A minibinder against a Brucella death-on-curing toxin

The starting design is a 91-residue minibinder with a long, acidic N-terminal loop followed by a helical body. It lays its first two helices against the target, a type II toxin-antitoxin system death-on-curing family toxin from Brucella pituitosa. The complexes described here are computed models, and every outcome is a prediction, not a measurement.

Target sequence: MLLNAIHGLWLNLQNSFNWLASRDVCEINQHVVKTSGEPYSLLDIGKLEGALSRPYSEWAYNSEENVVVLGVEYMVSIAGAHAFMQGNKRTGFIAGRTFMQFHGYDFHVPDTEETAKIFTGVIAHKLDFAAFYTHLEQHIVQIDE

Starting binder: MSIPLDDDDDDDDDDDEDDDEFYSDMLFQIEFFAKHALATSNPRARRIMLAVIQRYIDSVLANGSPDIRAELYEILGVYGPLFREEFARRR

Predicted starting complex, target first:
């Protein structure tokens, strides 16, 4: 019986980040498509759940603890999964930003055209993940109480 | 034009978003974060979420149209008492 290992896993899960639930991301997409006048449709819940598991897996199994990296992973994974009929990139961007904001990292991005180009390039595997991280980091402000 | 699947949802740069649409997005974020702040049992997470909410409120009050500000007050009317009740129970 590996009681200590089981307790360590339980404590790790309890002390982890505020992970996004599928319903959170669906709520974001509903807003995104409403704003653009497009209908809401979740095409594949399994693709959405797969996308949401990637930041959790990086934390749990690859010891990734950088909130901004995990937030960018949300952005890229959700946008690339195509779980929704419309608004996948905008949904992914807002979801990843939301995750960062939950953990004290906010950002104001003054050049949305450049941000969109870099983000799209990373999703298409034409640019390095680090290029987008570096771009966002320049605009990050820590939210302290 | 190439045929990547992600091009069918990337029309943000051609939208003529007016000020009301921009601040309507902030109203969504205020309500979204308010629900999460009420649900969390982590006091540090709640303080951070309330700070995000306050930043969006300040922006709406400074720059939002009268209709947008009226919607903000409706949202605050719903969530304000819920936060007061929750914090009174803890004090």
């Amino acid at each position: 019986m590996l009681l200590n290992a089981i307790h360590g896993l339980w404590l790790n899960l309890q002390n982890s980040f505020n992970w996004l639930a599928s319903r959170d991301v669906c709520e974001i997409n509903q807003h995104v498509v409403k704003t653009s006048g497009e209908p809401y449709s979740l095409l594949d819940i399994g693709k959405l759940e797969g996308a949401l598991s990637r930041p959790y897996s990086e934390w749990a199994y690859n010891s990734e603890e950088n909130v901004v990296v995990l937030g960018v992973e949300y952005m890229v994974s959700i946008a690339g999964a195509h779980a929704f009929m419309q608004g996948n990139k905008r949904t992914g961007f807002i979801a990843g930003r939301t995750f960062m904001q939950f953990h004290g990292y906010d950002f104001h991005v003054p050049d949305t055209e450049e941000t969109a180009k870099i983000f799209t390039g990373v999703i298409a595997h034409k640019l390095d993940f680090a290029a987008f991280y570096t771009h966002l980091e320049q605009h990050i402000v820590q939210i302290d109480e | 034009m190439s045929i990547p699947l992600d091009d069918d949802d990337d029309d943000d740069d051609d939208d003529d978003e007016d000020d009301d649409e921009f601040y309507s997005d902030m109203l969504f974020q205020i309500e979204f974060f308010a629900k999460h702040a009420l649900a969390t049992s982590n006091p540090r997470a709640r303080r951070i979420m309330l700070a995000v909410i306050q930043r969006y409120i300040d922006s709406v009050l400074a720059n939002g149209s009268p209709d947008i500000r009226a919607e903000l007050y409706e949202i605050l009317g719903v969530y304000g008492p819920l936060f007061r009740e929750e914090f009174a129970r803890r004090r």

Binder helix 1 supplies an aromatic patch. Its Phe28 and Phe32 both lie against target Glu27 and Ile28, while its Phe33 rests on target Thr98, Gln101 and Phe102. Around them, binder Asp25 and His36 hydrogen-bond to target His31 and Asp24 respectively, and binder Lys35 pairs with target Glu27. Helix 2 covers the target from Gln101 to Gly104, and aspartates in the binder's loop form salt bridges with target Lys89. Each trial mutates the template, meaning the best binder so far.

Trial 1 makes Phe32→Lys/Arg47→Gln/Tyr56→Arg, and the modelled interface deteriorates sharply. No reliable pose emerges, so there are no new contacts to read. Putting a charge where the ring covered target Ile28 and Thr98 is a plausible cause, but the residues touching target Glu145 and Gln101 change too.

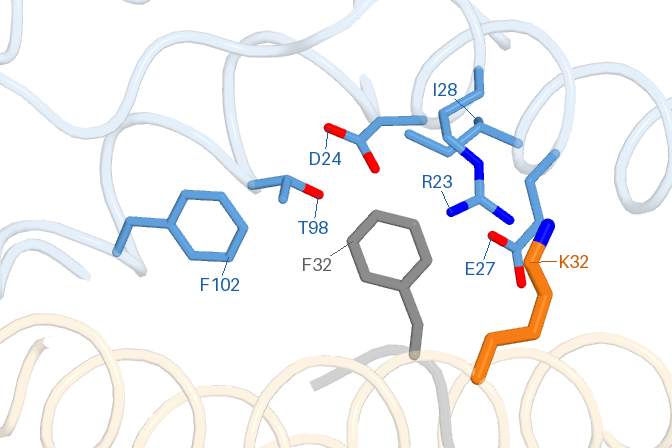
Phe32→Lys laid onto the earlier pose near target Asp24, Glu27, Ile28 and Thr98, with the old side chain gray, the new one orange and target residues blue. In every panel, a dashed line is a polar contact in that particular model; a bond that most other predictions lack is treated as absent in the text.

In trial 2, Asp6→Glu/Phe32→Tyr/Phe33→Trp, the modelled interface deteriorates severely, and the binder cannot be placed with confidence. The acid that paired with target Lys89 remains an acid and both rings remain aromatic, but each side chain grows. The surface around target Thr98 may not accommodate larger, more polar rings, though no single mutation can be blamed.

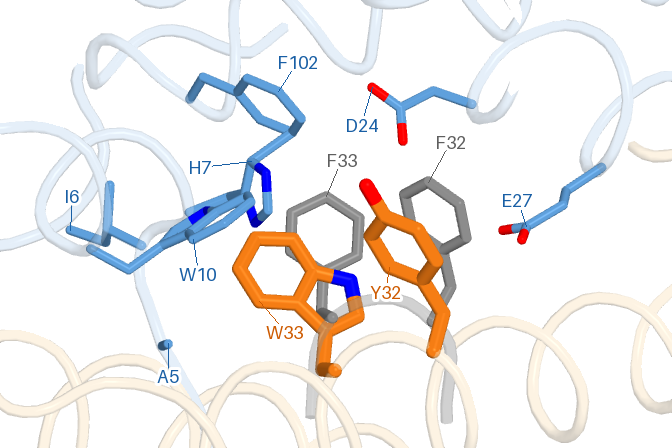
Phe32→Tyr/Phe33→Trp, with target residues including His7, Trp10, Asp24, Glu27 and Phe102.

Trial 3 makes Asp25→Gln/Phe33→Ile/Tyr79→Phe, and the modelled interface improves. Binder Gln25 keeps the hydrogen bond to target His31. Binder Ile33 gives up target Thr98 but stays on Gln101 and Phe102, and position 79, in helix 3, has no lasting target contact in either form. Elsewhere, binder Leu5 gains packing against target Arg90, and binder Asp7 settles against target Lys89 and hydrogen-bonds to its backbone. Meanwhile binder Ile48 leaves target Gly104, and binder Arg55 loses its salt bridge to target Asp106. A better-seated loop may outweigh those losses, but the mutations' shares cannot be separated. All three enter the template.

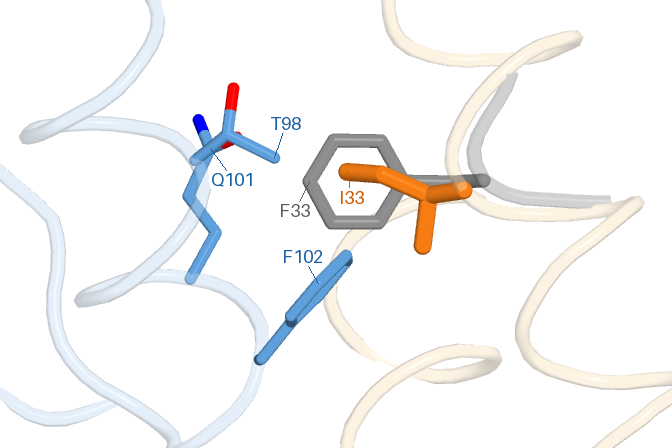
Phe33→Ile beside target Thr98, Gln101 and Phe102.

With Ile3→Ala/Pro4→Val/Met49→Glu in trial 4, the modelled interface deteriorates. In the template, Ile3 and Pro4 together cover target Phe93 and the helical surface from Thr112 to Ala116. Neither replacement holds a steady contact, and binder residues 5 to 7 lose interactions with target Lys89. Binder Glu49 still lies on target Phe102, although a carboxylate probably suits that ring less well than methionine. The pattern suggests that the binder's nonpolar tip helps hold the loop down.

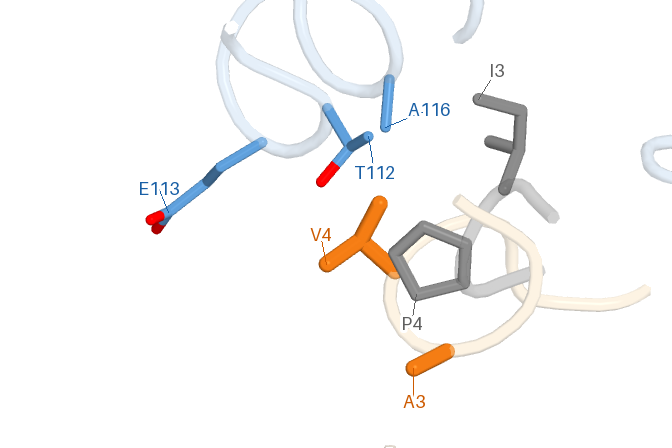
Ile3→Ala/Pro4→Val near target Thr112, Glu113 and Ala116, with the old binder laid onto the new pose.

Trial 5 combines Leu5→Val/Asp10→Leu/His36→Asn. The modelled interface deteriorates greatly, leaving no dependable pose. Template Leu5 sits among target Lys89, Arg90, Phe93, Ala116 and Phe119, while template His36 hydrogen-bonds to target Asp24 and leans on Phe102. Smaller side chains could fall short at either site. Binder Asp10 has no stable contact to lose, but its mutation may still contribute.

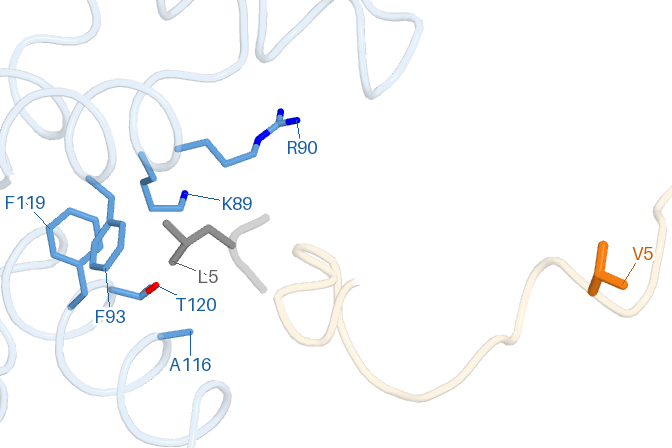
Leu5→Val laid onto the earlier pose among target Lys89, Arg90, Phe93, Ala116 and Phe119.

Trial 6 is Arg44→Tyr alone, and the modelled interface deteriorates. The arginine, on binder helix 2, forms a salt bridge with Glu145 at the target's acidic C-terminus, whereas the tyrosine finds no regular partner. Losing that charge pair is the likely cost, and a new salt bridge from binder Asp7 to target Lys89 does not make up the difference.

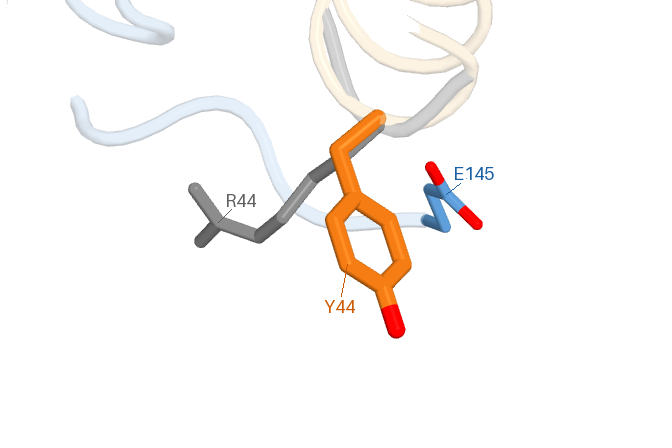
Arg44→Tyr with target Glu145.

Phe28→Tyr, in trial 7, makes the modelled interface deteriorate sharply. The phenylalanine lies across target Glu27, Ile28 and His31, and with just a hydroxyl added the model no longer settles on a pose. Perhaps there is no room at the ring's tip, or no partner to compensate a polar group for the water it loses.

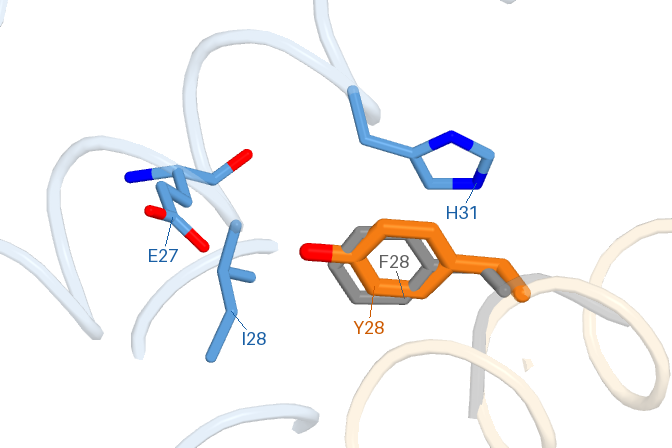
Phe28→Tyr with target Glu27, Ile28 and His31.

Trial 8 brings Leu5→Val/Glu21→Trp/Arg47→Leu, and a large deterioration of the modelled interface follows. Of the pocket that leucine filled, binder Val5 reaches only target Ala116, and binder Ile3 and Pro4 slip off target Thr112 and Glu113 respectively. Binder Trp21 touches target Thr35 just as the glutamate did, while binder Leu47 forfeits the template's salt bridge to target Glu145. Both the underfilled pocket and the missing charge could matter.

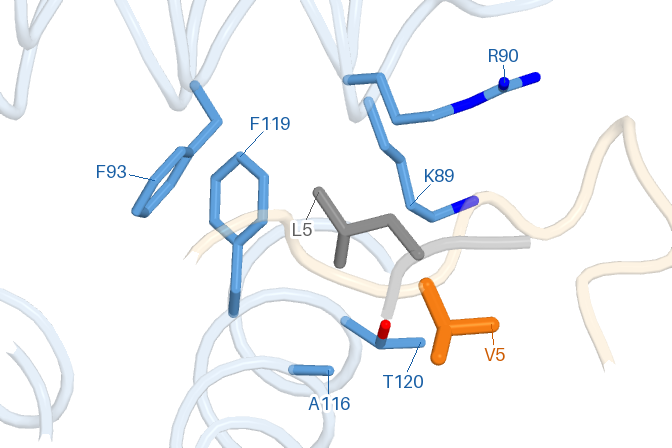
Leu5→Val with target Lys89, Arg90, Phe93, Ala116 and Phe119.

In trial 9, Phe28→Leu, the modelled interface deteriorates severely, with no trustworthy placement of the binder. Leucine is nonpolar but lacks the broad, flat face that phenylalanine presents to target Glu27, Ile28 and His31. Hydrophobicity alone appears insufficient here.

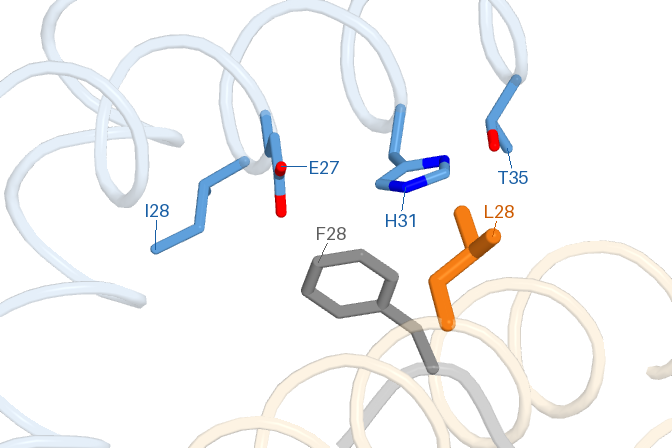
Phe28→Leu with target Glu27, Ile28, His31 and Thr35.

Trial 10 makes Asp7→Leu/Gln29→Thr/Lys35→Asp, and the modelled interface deteriorates. Template Asp7 hydrogen-bonds to the backbone of target Asn88, Lys89 and Arg90 and pairs with the charge of that arginine. A leucine side chain can do neither, and it touches target Ala116 instead, while binder Ile3 loses packing. Binder Gln29 hydrogen-bonds to target Thr98 and Gln101, but the shorter threonine only grazes the latter. Binder Asp35 also loses the lysine's salt bridge to target Glu27. Each mutation removes polar interactions, so the cost may be shared.

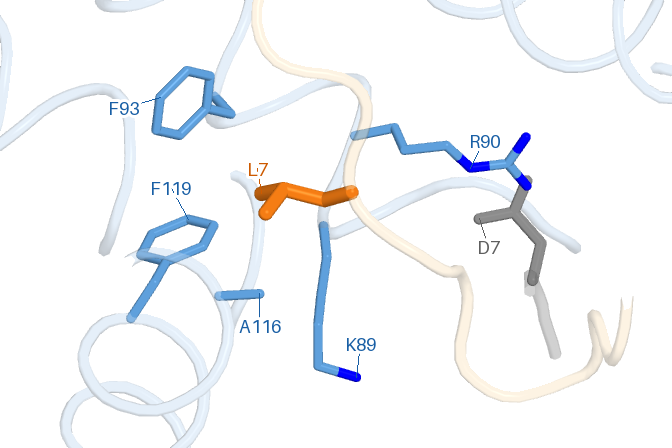
Asp7→Leu near target Lys89, Arg90, Phe93 and Ala116, with the old binder laid onto the new pose.

With Glu21→Ser/Gln25→Met/Phe28→Leu in trial 11, the modelled interface deteriorates greatly and the pose is uncertain. In the template, these positions follow the target helix from Glu27 to Thr35, and methionine is a poor substitute for the glutamine that hydrogen-bonds to target His31. Since Phe28→Leu is already very damaging alone, we learn little about its companions.

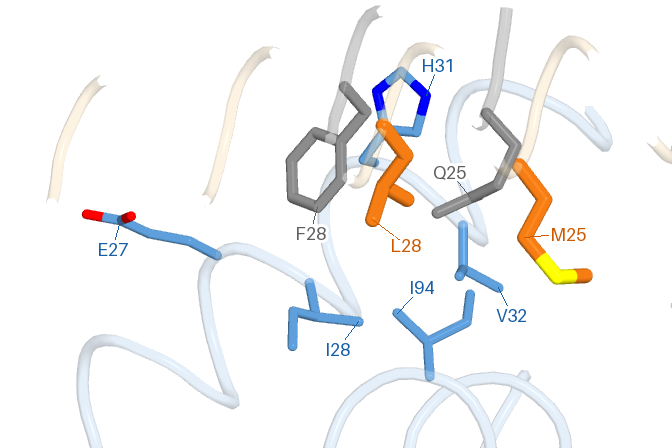
Gln25→Met/Phe28→Leu with target Glu27, Ile28, His31, Val32 and Ile94.

Trial 12, Asp12→Glu, leaves the modelled interface essentially unchanged. Neither acid engages the target steadily from this part of the loop, and the loss of packing between binder Ile3 and target Thr115 seems to matter little. The template keeps its aspartate.

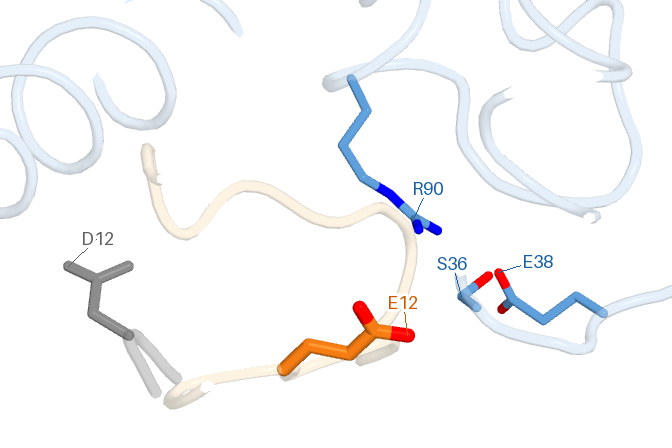
Asp12→Glu with target Ser36, Glu38 and Arg90, the old binder laid onto the new pose.

Ser24→Met is trial 13, and the modelled interface deteriorates. Both side chains merely brush target His31, so the local contacts do not explain the result. Farther away, binder Leu5, Asp6 and Asp7 lose interactions with target Phe93, Lys89 and Gly87 respectively, which may point to an indirect effect.

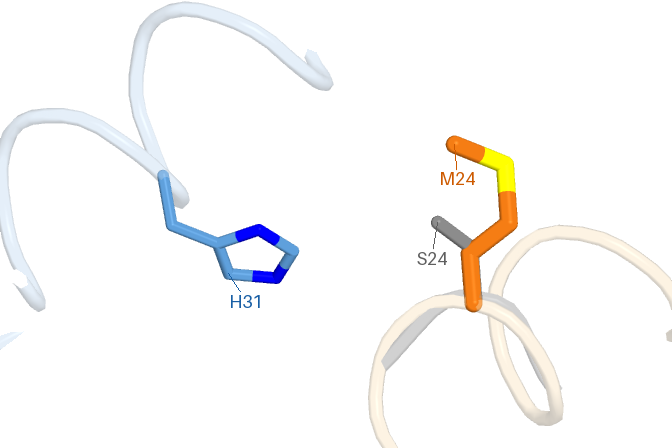
Ser24→Met beside target His31.

Trial 14 introduces Asp7→Phe, and the modelled interface deteriorates sharply. The pose shifts, and the new ring occupies the site that holds Leu5 in the template, among target Lys89, Arg90, Phe93, Ala116 and Phe119. The aspartate's hydrogen bonds and salt bridge disappear, and binder Ile3 comes off target Phe93, Thr112 and Thr115. As with leucine at position 7, a hydrophobic side chain seems to draw the loop out of register, at a cost greater than its new packing repays.

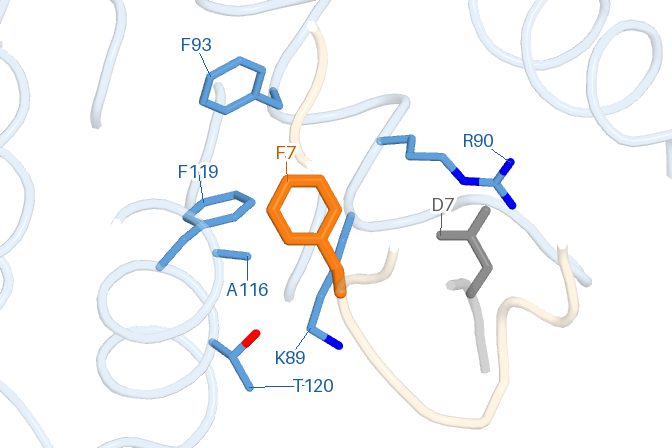
Asp7→Phe among target Lys89, Arg90, Phe93, Ala116 and Phe119, with the old binder laid onto the new pose.

In trial 15, Leu5→Lys/Arg44→Leu/Val52→Thr, the modelled interface deteriorates. Binder Lys5 has no lasting contact with the pocket, plausibly because a positive charge suits neither its nonpolar floor nor its basic rim, and binder Ile3 loses packing too. Binder Leu44 touches target Glu145 without the salt bridge, while binder Thr52 preserves valine's contacts with target Gln101 and Ile143. Binder Arg55 regains its pairing with target Asp106, but this does not rescue the combination.

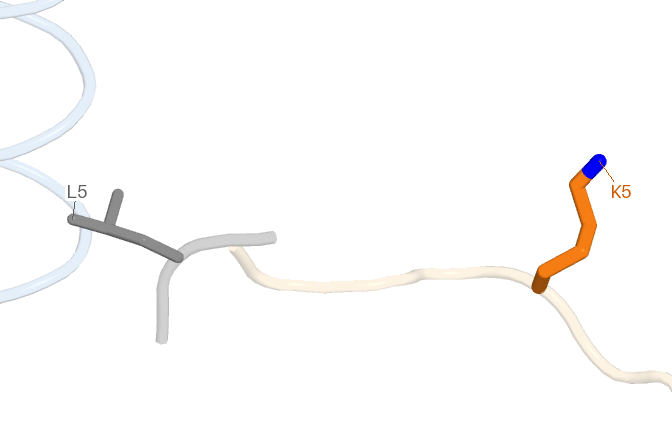
Leu5→Lys with the old binder laid onto the new pose and no target residue near enough to draw.

Phe28→Ile, in trial 16, causes the modelled interface to deteriorate severely. No convincing pose replaces the one with the ring on target Glu27, Ile28 and His31. Taken with tyrosine and leucine, the branched isoleucine suggests that this site needs both a flat ring and a nonpolar tip.

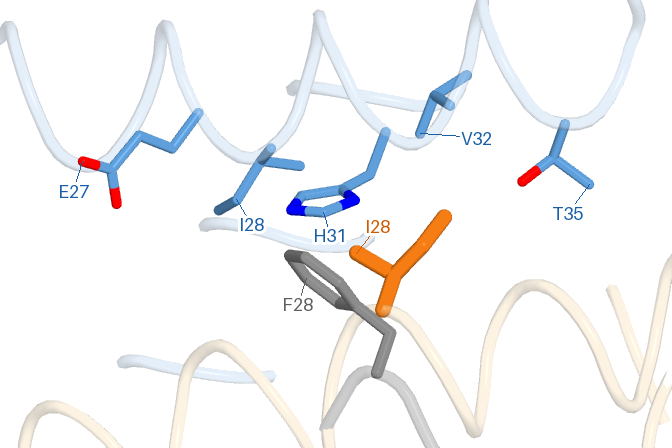
Phe28→Ile with target Glu27, Ile28, His31, Val32 and Thr35.

Trial 17 makes Thr40→Asn, and the modelled interface improves. The threonine, in the loop between binder helices 1 and 2, has no steady partner, whereas asparagine hydrogen-bonds to target Asn18. Its amide extends farther from the backbone than threonine's hydroxyl, which probably lets it span the gap. Binder Asp7 loses its packing against target Lys89, but the balance is favorable and Asn40 joins the template.

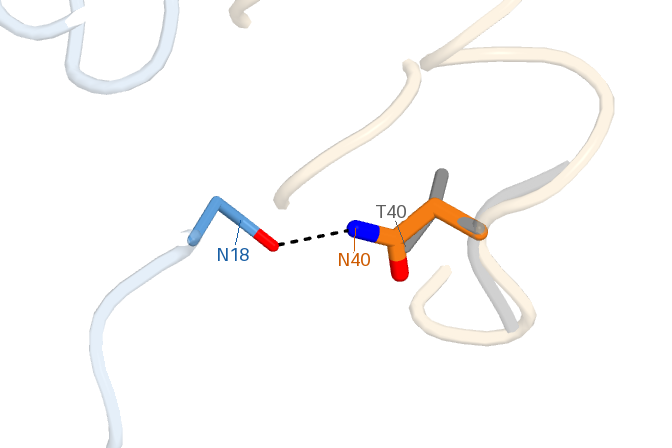
Thr40→Asn beside target Asn18.

The best design therefore carries Asp25→Gln/Phe33→Ile/Thr40→Asn/Tyr79→Phe. Its modelled interface is greatly improved over the start and is predicted with confidence.

Final binder: MSIPLDDDDDDDDDDDEDDDEFYSQMLFQIEFIAKHALANSNPRARRIMLAVIQRYIDSVLANGSPDIRAELYEILGVFGPLFREEFARRR

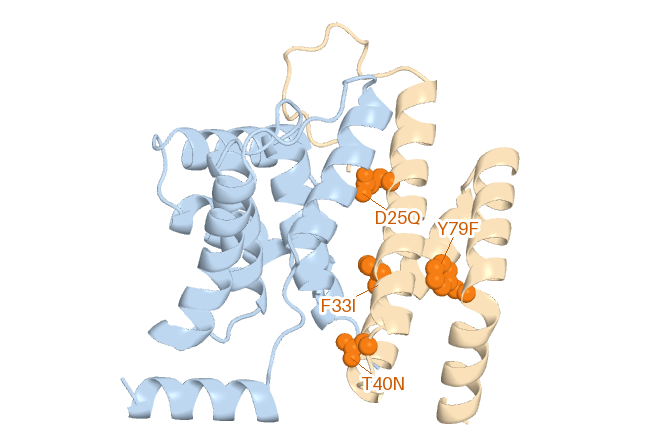
The whole final complex, with the target pale blue, the binder pale orange and side chains that differ from the start as orange spheres.

The predictions favor a closely fitted nonpolar center on binder helix 1. The clearest preference is for Phe28 against target Glu27, Ile28 and His31, where tyrosine, leucine and isoleucine should all be avoided. Binder Phe32 and Ile33 extend that patch toward target Thr98 and Phe102, though the evidence for them comes only from combined mutations. Around the center, the favored design has polar side chains long enough to reach their partners: binder Gln25 to target His31, Gln29 to target Thr98 and Gln101, Lys35 to target Glu27, His36 to target Asp24, and Asn40 to target Asn18. Of these, only Asn40 is tested alone. At binder position 24, serine fares better than methionine.

On binder helix 2, the models retain nonpolar Ile48, Met49 and Val52 over target Gln101 to Gly104, with binder Tyr56 hydrogen-bonding alongside. At the binder's N-terminus they favor Ile3, Pro4 and Leu5 around target Phe93, Ala116 and Phe119, and every combination that shrinks or charges these side chains fares worse. Single mutations also support keeping binder Asp7 and Arg44, although their earlier contacts with target Arg90 and Glu145 are not among the steady ones in the final model. The predictions favor leaving those positions charged, and disfavor exchanging them for hydrophobic bulk.